The surface that the nanobody covered combined a helical face, carrying charged and polar side chains, with the loops beside it. It belonged to a CGNR zinc finger domain-containing protein from Actinomycetes. All structures and binding effects described here were computed, and none was measured.

Target sequence: MTFEFIADRPVLDFLPTLAERGHADVEQLTAPRDVADWAVQAGIVERPPAVDDAGLSHAKGLREAMFRLVQALINDTEPIRADRELVNAAAAEPLPALRLEADGVHRDGDLAAVLAVLARDCLELHASDDRLALRWCADEHCTRAFVDRSRGARRRWCGMRGCGDRAKAAAYRQRRRTPAP

Starting nanobody sequence: DVQLVESGGGLVHPGGSLRLSCAASGRTFSSFIMGWFRQAPGKDREFVAAIYWIDGVTYYADSVQGRFTISRDNDKNSVYLQMNSLKPEDTAVYYCAAAGPKEPVLTEENAKYWGRGTQVTVSS

Computed backbone of the complex, before any changes:
Amino acid sequence: MTFEFIADRPVLDFLPTLAERGHADVEQLTAPRDVADWAVQAGIVERPPAVDDAGLSHAKGLREAMFRLVQALINDTEPIRADRELVNAAAAEPLPALRLEADGVHRDGDLAAVLAVLARDCLELHASDDRLALRWCADEHCTRAFVDRSRGARRRWCGMRGCGDRAKAAAYRQRRRTPAP
Amino acid sequence: DVQLVESGGGLVHPGGSLRLSCAASGRTFSSFIMGWFRQAPGKDREFVAAIYWIDGVTYYADSVQGRFTISRDNDKNSVYLQMNSLKPEDTAVYYCAAAGPKEPVLTEENAKYWGRGTQVTVSS
């Protein structure tokens, strides 16, 4: 399973590492290495941080807390205290160290620093006008949230390959359906 | 068919304990919020406790905090409510309920599935 980076904000690409919630429930973080690989692919750090089983469990727990904060934003409801406290604690940890080198900026940090970037992005989302344009993807089985930057609030899908296309392709196949072989 | 079936209700003296069970069937609930509401005679139905199935995070109404514990068992696809230090004001029909994966909290209005209820009576 390949991680997808399609959102303007890193937290919105981290949350769907559990995909199709309430339908297929596809977990993409199944081993400590998956968290480390995600962090490098997301561009948060250059070298994979050390992650053990406890670190994996913590990263997934923080993901769920942040997902619920995003739910609360979209639904205009109060999040539970435990989720606020967990995300606040993660966001308070030091961020990755930045160094300017001849070939650009390099980023180095441990798992706590990676999670701090994500938790801070979640909190900055709450402080931003982006919160007013935050929406669920309209694809039936997709549980990605995205910021709609279109004029007139017209964007309905998160931008994943297949969201929207799946609905159109399914409708097309339904009308042109060949009996099963 | 999705079903939530409560059991474990009954009559108990003040200070006693009961454990309610909610057997869930007909689908996977791994991204759902599961929980309990109760309705006392002549009163509105009120929230009691909830658990996020995926990570086991729980929260409670103030009136039961410290006395009630919600838990779940993945193997039995079931949710439990352990009720300790029961008081006469805990007398109610208790309902199991579930809200879908896009809901941030369990409310009476957003619950997608409901059980039929089980009676709990706390009386001397």

Residues are numbered sequentially along each chain, without an antibody numbering scheme. At the start, the binder's CDR1 lay against the target loop holding R21, G22 and D25. CDR2 faced target L18, E64, R68 and I80, while CDR3 ran past Q71 and N75 toward W136 and T143. Each round edited the best design so far, called the parent sequence. Edited positions always belong to the binder, and the residues they touched belong to the target unless stated otherwise.

Round 1 changed S to I at position 30 in CDR1, and P to Y at positions 101 and 104 in CDR3. S30 had hydrogen-bonded to D25, P101 had touched R21 and G22 and made a backbone hydrogen bond to Q71, and P104 had rested against Q71, A72 and N75. Predicted binding was far weaker, and no reliable pose emerged. Bulky rings may not have fitted where compact prolines sat, although the lost serine hydroxyl could also have mattered.

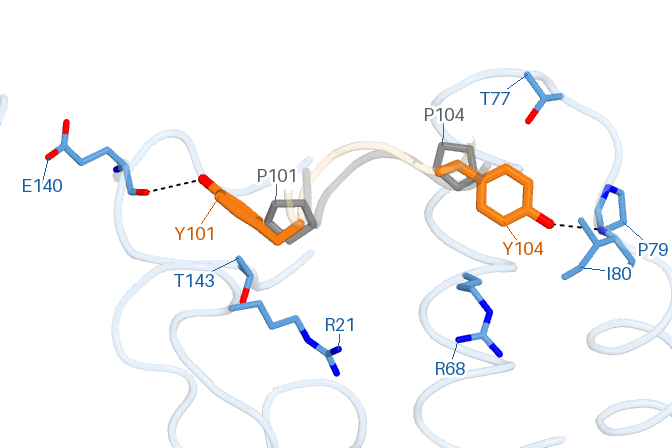
P to Y at positions 101 and 104 near target R21, R68 and T77, with old side chains gray, new ones orange and target residues blue. Throughout, dashed lines are the polar contacts of just the one model drawn; some don't hold up in repeat predictions, and the text doesn't count them.

Round 2 combined S to D at position 31, Y to Q at position 59 and P to R at position 104. S31 had touched R21 and hydrogen-bonded to D25, Y59 in CDR2 had leaned on I80, and P104 had met the Q71 region. The variant ranked far lower and could not be placed with confidence. An aspartate beside D25 might have been repelled, but the edits could not be separated.

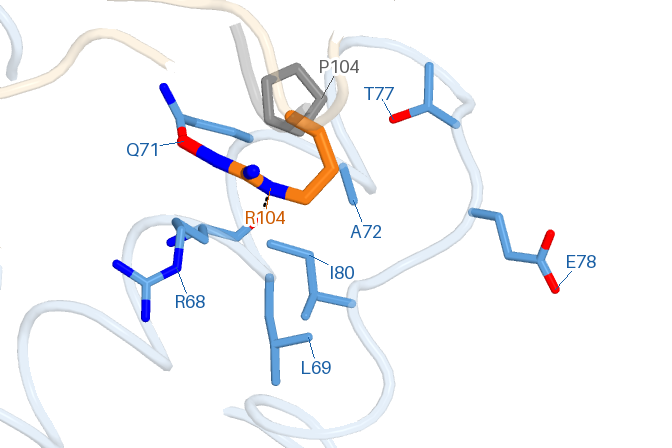
P to R at position 104, near target Q71, A72 and T77.

In round 3, the edits were V to A at position 57, P to A at position 101 and P to L at position 104. V57 in CDR2 had only grazed R68, I80 and D83, whereas both prolines lay against the target around Q71. This was a much poorer predicted binder, with no dependable pose. Proline restricts the backbone, so removing both may have loosened CDR3.

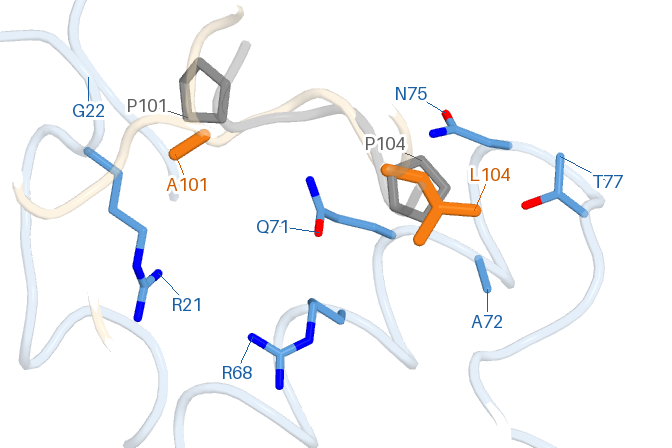
P to A at position 101 and P to L at position 104, near target R21, Q71 and N75.

Round 4 made one edit in CDR2, D to I at position 55, where the aspartate had touched E64 and formed a salt bridge with R68. The modelled interaction became far weaker, and its geometry was uncertain. Isoleucine cannot pair with arginine, which suggested that the charge pair helped anchor this loop.

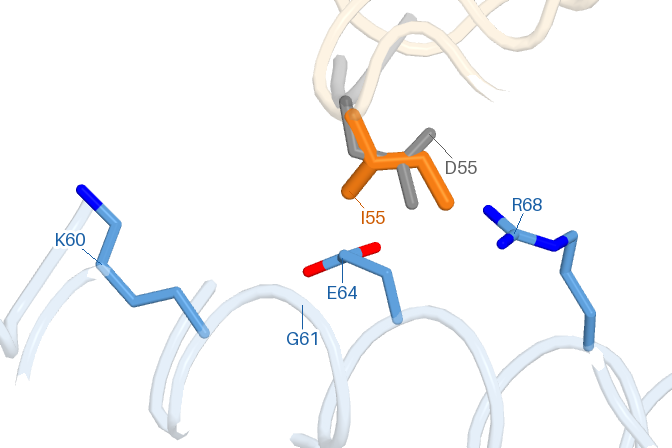
D to I at position 55, overlaid on the parent's pose near target E64 and R68.

Round 5 changed only P to K at position 104, replacing the ring that sat against Q71, A72 and N75. The predicted effect was strongly negative, and no trustworthy pose was found. This position alone could therefore disrupt the modelled complex, perhaps because a long side chain had little room there.

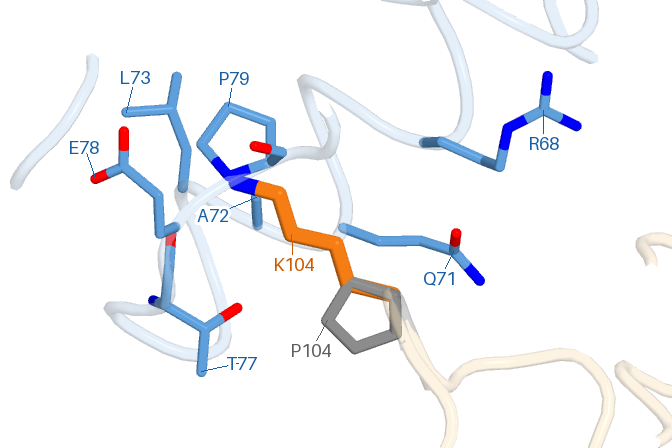
P to K at position 104, overlaid on the parent's pose near target Q71, A72 and T77.

Round 6 tested F to E at position 32, a CDR1 residue that had just brushed G22. Predicted binding was essentially unchanged, and the parent sequence was kept. The glutamate made no lasting target contact, so the ring apparently contributed little at this stage.

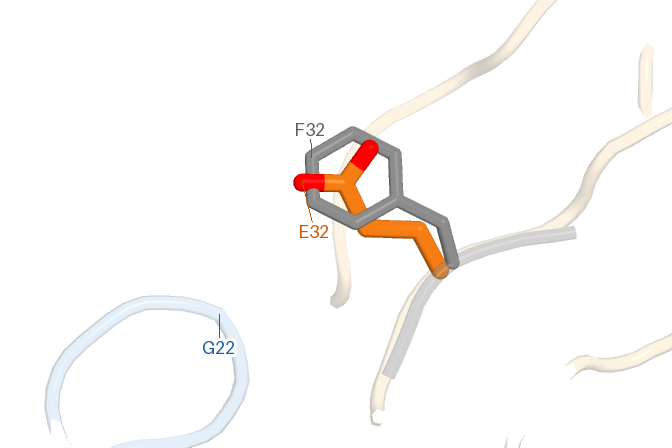
F to E at position 32, beside target G22.

Round 7 brought together Y to S at position 52, E to D at position 103 and P to I at position 104. Y52 in CDR2 had lain against R68 and I80, the backbone of E103 had hydrogen-bonded to Q71, and P104 had sat alongside. The design ranked lower. It adopted a different pose, in which S52 and D103 had no stable contacts and I104 scarcely reached N75. Losing the tyrosine's broad surface and the proline together may have unseated the binder.

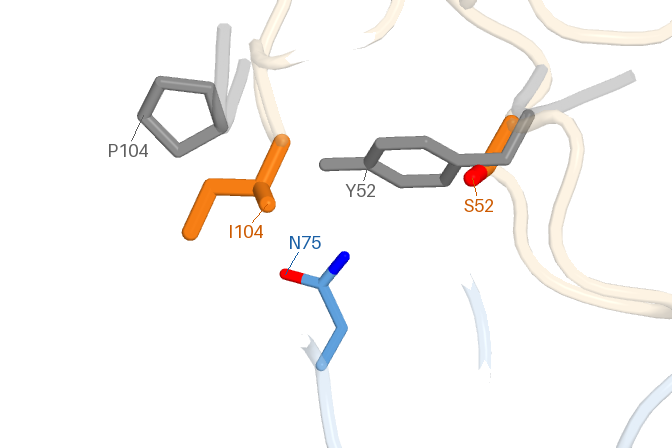
Y to S at position 52 and P to I at position 104, with the parent overlaid on the new pose near target N75.

The single edit of round 8 was S to T at position 31, where serine had touched R21 and hydrogen-bonded to D25. Predicted binding was stronger, and the variant became the parent sequence. Threonine kept those interactions, fitted more closely against D25 and added a hydrogen bond to the backbone of G22. Its extra methyl group probably filled space and helped orient the hydroxyl.

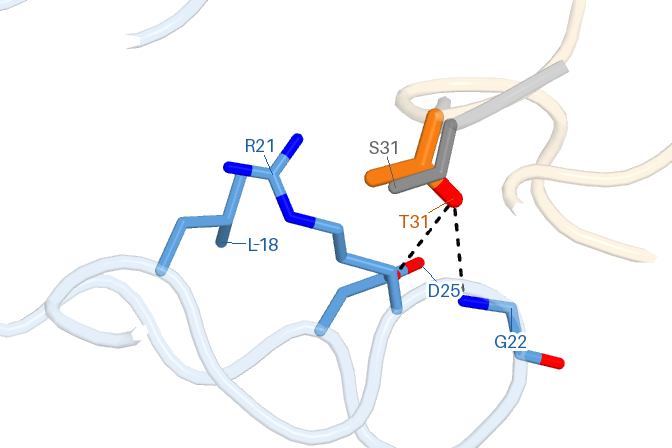
S to T at position 31, among target L18, R21, G22 and D25.

Round 9 edited CDR2 with Y to D at position 52, I to F at position 54 and D to N at position 55. These residues had respectively contacted R68 and I80, touched L18 and E64, and formed the salt bridge with R68. The result was a far poorer predicted binder without a credible pose. Asparagine keeps aspartate's shape but lacks its charge, so the loss agreed with round 4, though the other edits may have shared responsibility.

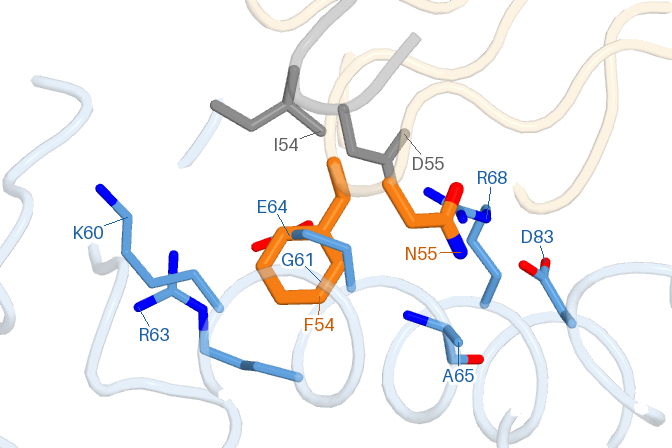
I to F at position 54 and D to N at position 55, overlaid on the parent's pose near target R63, E64 and R68.

Round 10 combined T to S at position 31, K to R at position 102 and P to A at position 104. T31 had engaged R21, G22 and D25. In this parent, K102 in CDR3 had touched T143 and hydrogen-bonded with Q71 and the backbone of C142, while P104 had also reached T77. The variant ranked about the same and was not adopted. R102 lay against W136 and hydrogen-bonded to the backbone of C137, D139 and C142, but S31 lost the G22 bond and A104 retained only Q71 and A72. Gains and losses may have cancelled, and a small residue at position 104 appeared tolerable.

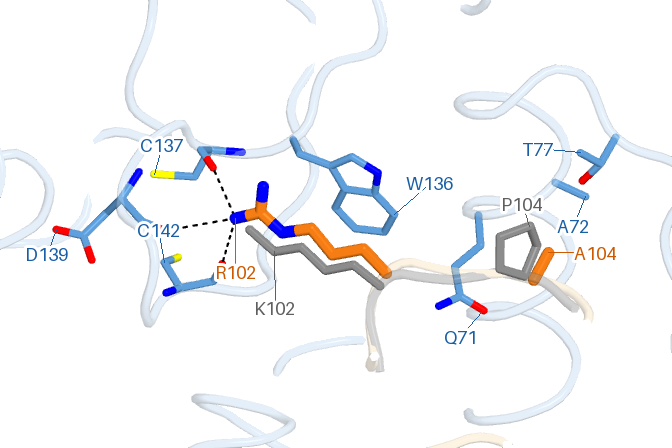
K to R at position 102 and P to A at position 104, near target Q71, A72, W136 and C142.

Round 11 paired K to R at position 102 with V to L at position 105 and E to P at position 108, all in CDR3. The lysine had reached C142 and T143, V105 had skimmed I80, and E108 had lacked a regular partner. The modelled interaction grew stronger, and all three edits were carried forward. R102 again met W136 and the backbone of C137, D139 and C142. L105 only brushed E78 and I80, P108 stayed clear of the target, and binder Y52 lost contact with I80. Arginine, which can donate hydrogen bonds to several carbonyls at once, was the likeliest contributor, but was never tested alone.

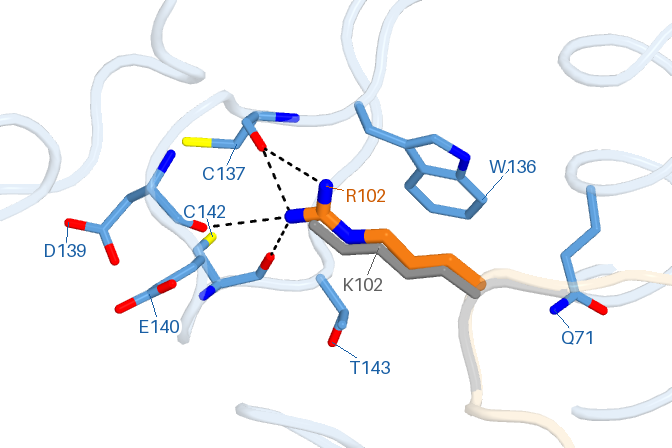
K to R at position 102, beside target W136, C137, D139 and C142.

Round 12 changed Y to E at position 59, where the ring had rested on I80. The predicted effect was negative. Glutamate still touched I80, and binder Y52 regained its contact there, so the contacts did not explain the decline. A carboxylate may simply have suited this hydrophobic neighbor less well.

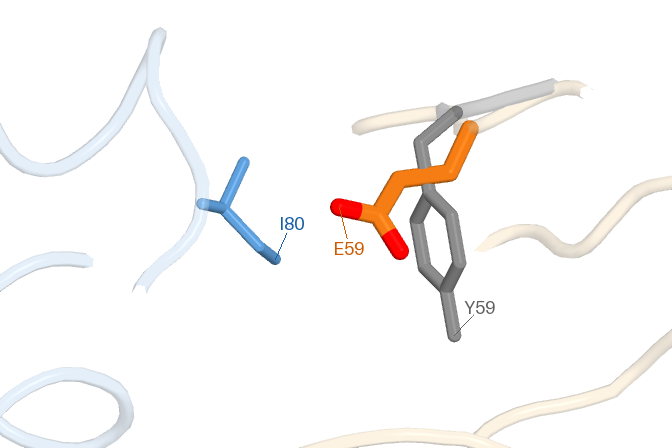
Y to E at position 59, next to target I80.

In round 13, the edit was I to V at position 33, a CDR1 residue with no persistent target contact. Predicted binding held roughly level, and the parent sequence stayed. Valine also made no lasting contact, so the missing carbon presumably mattered little.

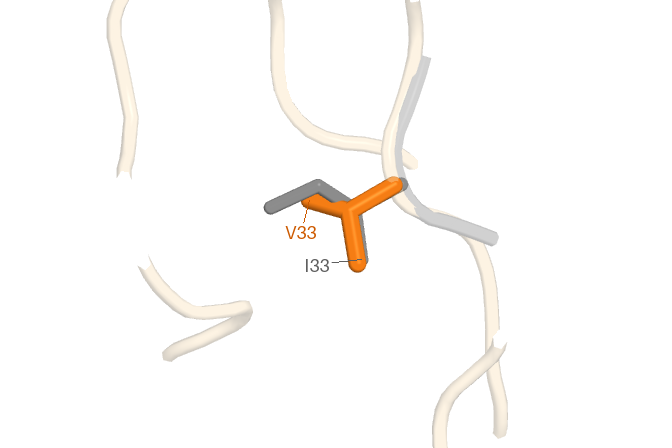
I to V at position 33, with no target residue close enough to be drawn.

Round 14 introduced Y to W at position 52, R to N at position 102 and E to I at position 103. Y52 had touched R68, R102 had engaged W136 and the C137 loop, and E103 had made a backbone hydrogen bond to Q71. The design ranked much lower. W52 contacted R68 and I80, while I103 hardly reached Q71. N102 still touched W136 and made a backbone hydrogen bond to N75, but the bonds to C137, D139 and C142 disappeared. Asparagine's shorter reach was a plausible cause, though not an isolated one.

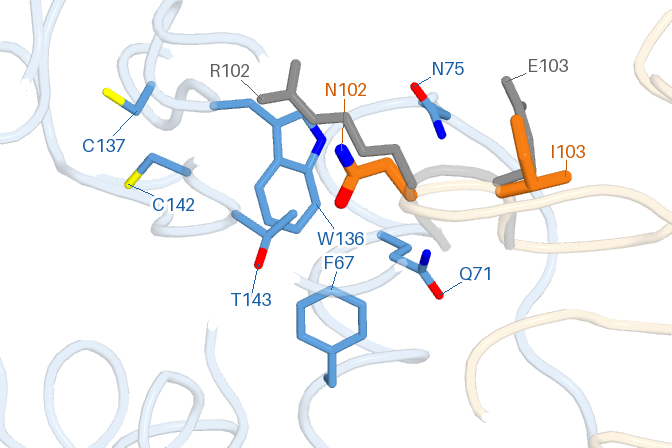
R to N at position 102 and E to I at position 103, near target Q71, N75, W136 and C142.

Round 15 combined W to L at position 53, I to Y at position 54 and L to Y at position 106. Of the old residues, only I54 had made steady contacts, with L18 and E64. This was a better predicted binder and became the parent sequence. Y54 kept both contacts and added hydrogen bonds to E27 and R63. Y106 in CDR3 reached T77, while L53 remained out of contact. Elsewhere in the binder, F32 settled against G22, and Y52 gained contact and a hydrogen bond with Q71 as E103 lost its own bond there. Tyrosine's ring and hydroxyl seemed well matched to the partly hydrophobic, partly charged site around position 54, although the gain belonged to the edits jointly.

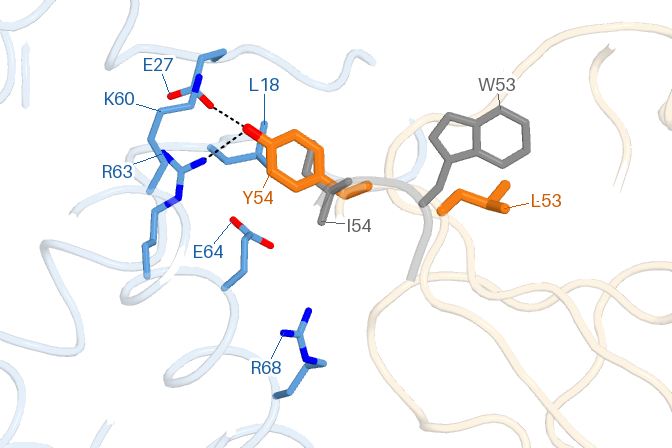
W to L at position 53 and I to Y at position 54, near target L18, E27, R63 and E64.

Round 16 tested S to A at position 30, Y to W at position 54 and D to L at position 55. The old side chains had supplied, respectively, a hydrogen bond to D25, hydrogen bonds to E27 and R63, and the salt bridge with R68. Predicted binding fell sharply. A30 only grazed D25, W54 retained just L18, and L55 touched E64. Binder Y52 left Q71 and I80 to hydrogen-bond with R21 and E64, and binder T28 bonded to D25. These new bonds apparently could not replace the lost polar anchors.

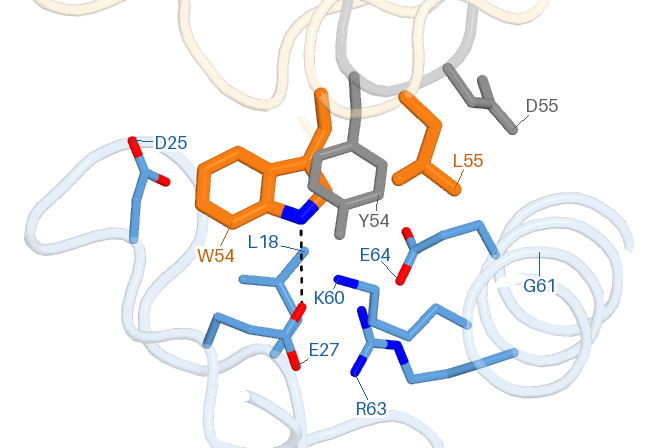
Y to W at position 54 and D to L at position 55, near target L18, E27, R63 and E64.

Round 17 changed I to Y at position 33, Y to G at position 54 and V to A at position 57. In this parent, I33 had lightly touched Q71, Y54 had spanned L18, E27, R63 and E64, and V57 had lain against R68 and I80. The modelled interaction became much weaker. Y33 touched and hydrogen-bonded to Q71, but G54 made no stable contact, A57 scarcely reached its partners, and binder Y52 lost Q71 and I80. Stripping side chains from CDR2 probably outweighed the new bond, and Y33 may have displaced Y52.

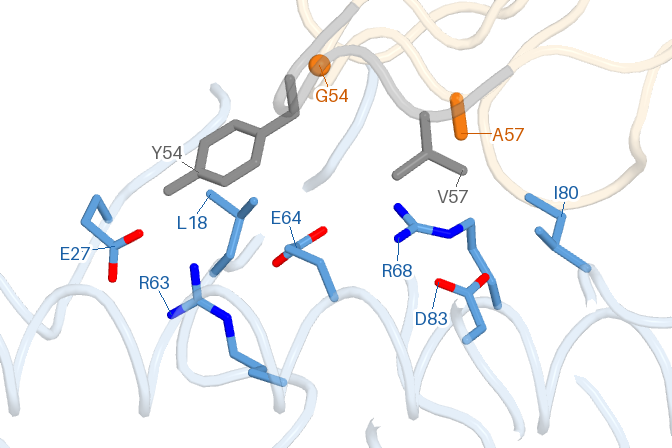
Y to G at position 54 and V to A at position 57, near target L18, E27, R63, R68 and I80.

The best design overall came from round 15. It ranked far higher than the start and had a confidently predicted interface, carrying T31, L53, Y54, R102, L105, Y106 and P108 from rounds 8, 11 and 15.

Final nanobody sequence: DVQLVESGGGLVHPGGSLRLSCAASGRTFSTFIMGWFRQAPGKDREFVAAIYLYDGVTYYADSVQGRFTISRDNDKNSVYLQMNSLKPEDTAVYYCAAAGPREPLYTPENAKYWGRGTQVTVSS

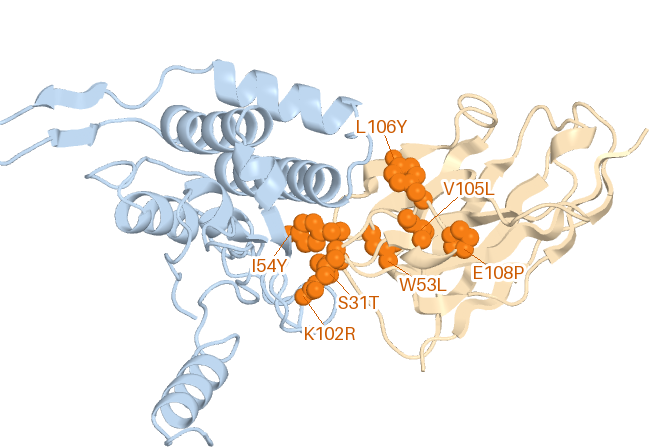
The final complex, with the target pale blue, the binder pale orange and side chains that differ from the start as orange spheres.

For this target, the predictions favored small hydroxyl-bearing residues in CDR1 facing target D25, with serine at position 30 and threonine at 31. In CDR2, they favored tyrosine at 54 to join hydrophobic contact with hydrogen bonds to target E27 and R63, and a negative charge at 55 opposite target R68. Binder Y52, V57 and Y59 covered target I80, with Y52 also reaching Q71. In CDR3, the preferred arrangement kept prolines at 101 and 104 around target Q71 and placed arginine at 102 against target W136 and the neighboring loop backbone. The support was most direct for positions 31, 55, 59 and 104, which were edited alone. The predictions argued against removing the charge at 55, placing a larger side chain at 104 or putting an acid at 59 and, less directly, against losing the tyrosine at 54 or shortening the side chain at 102.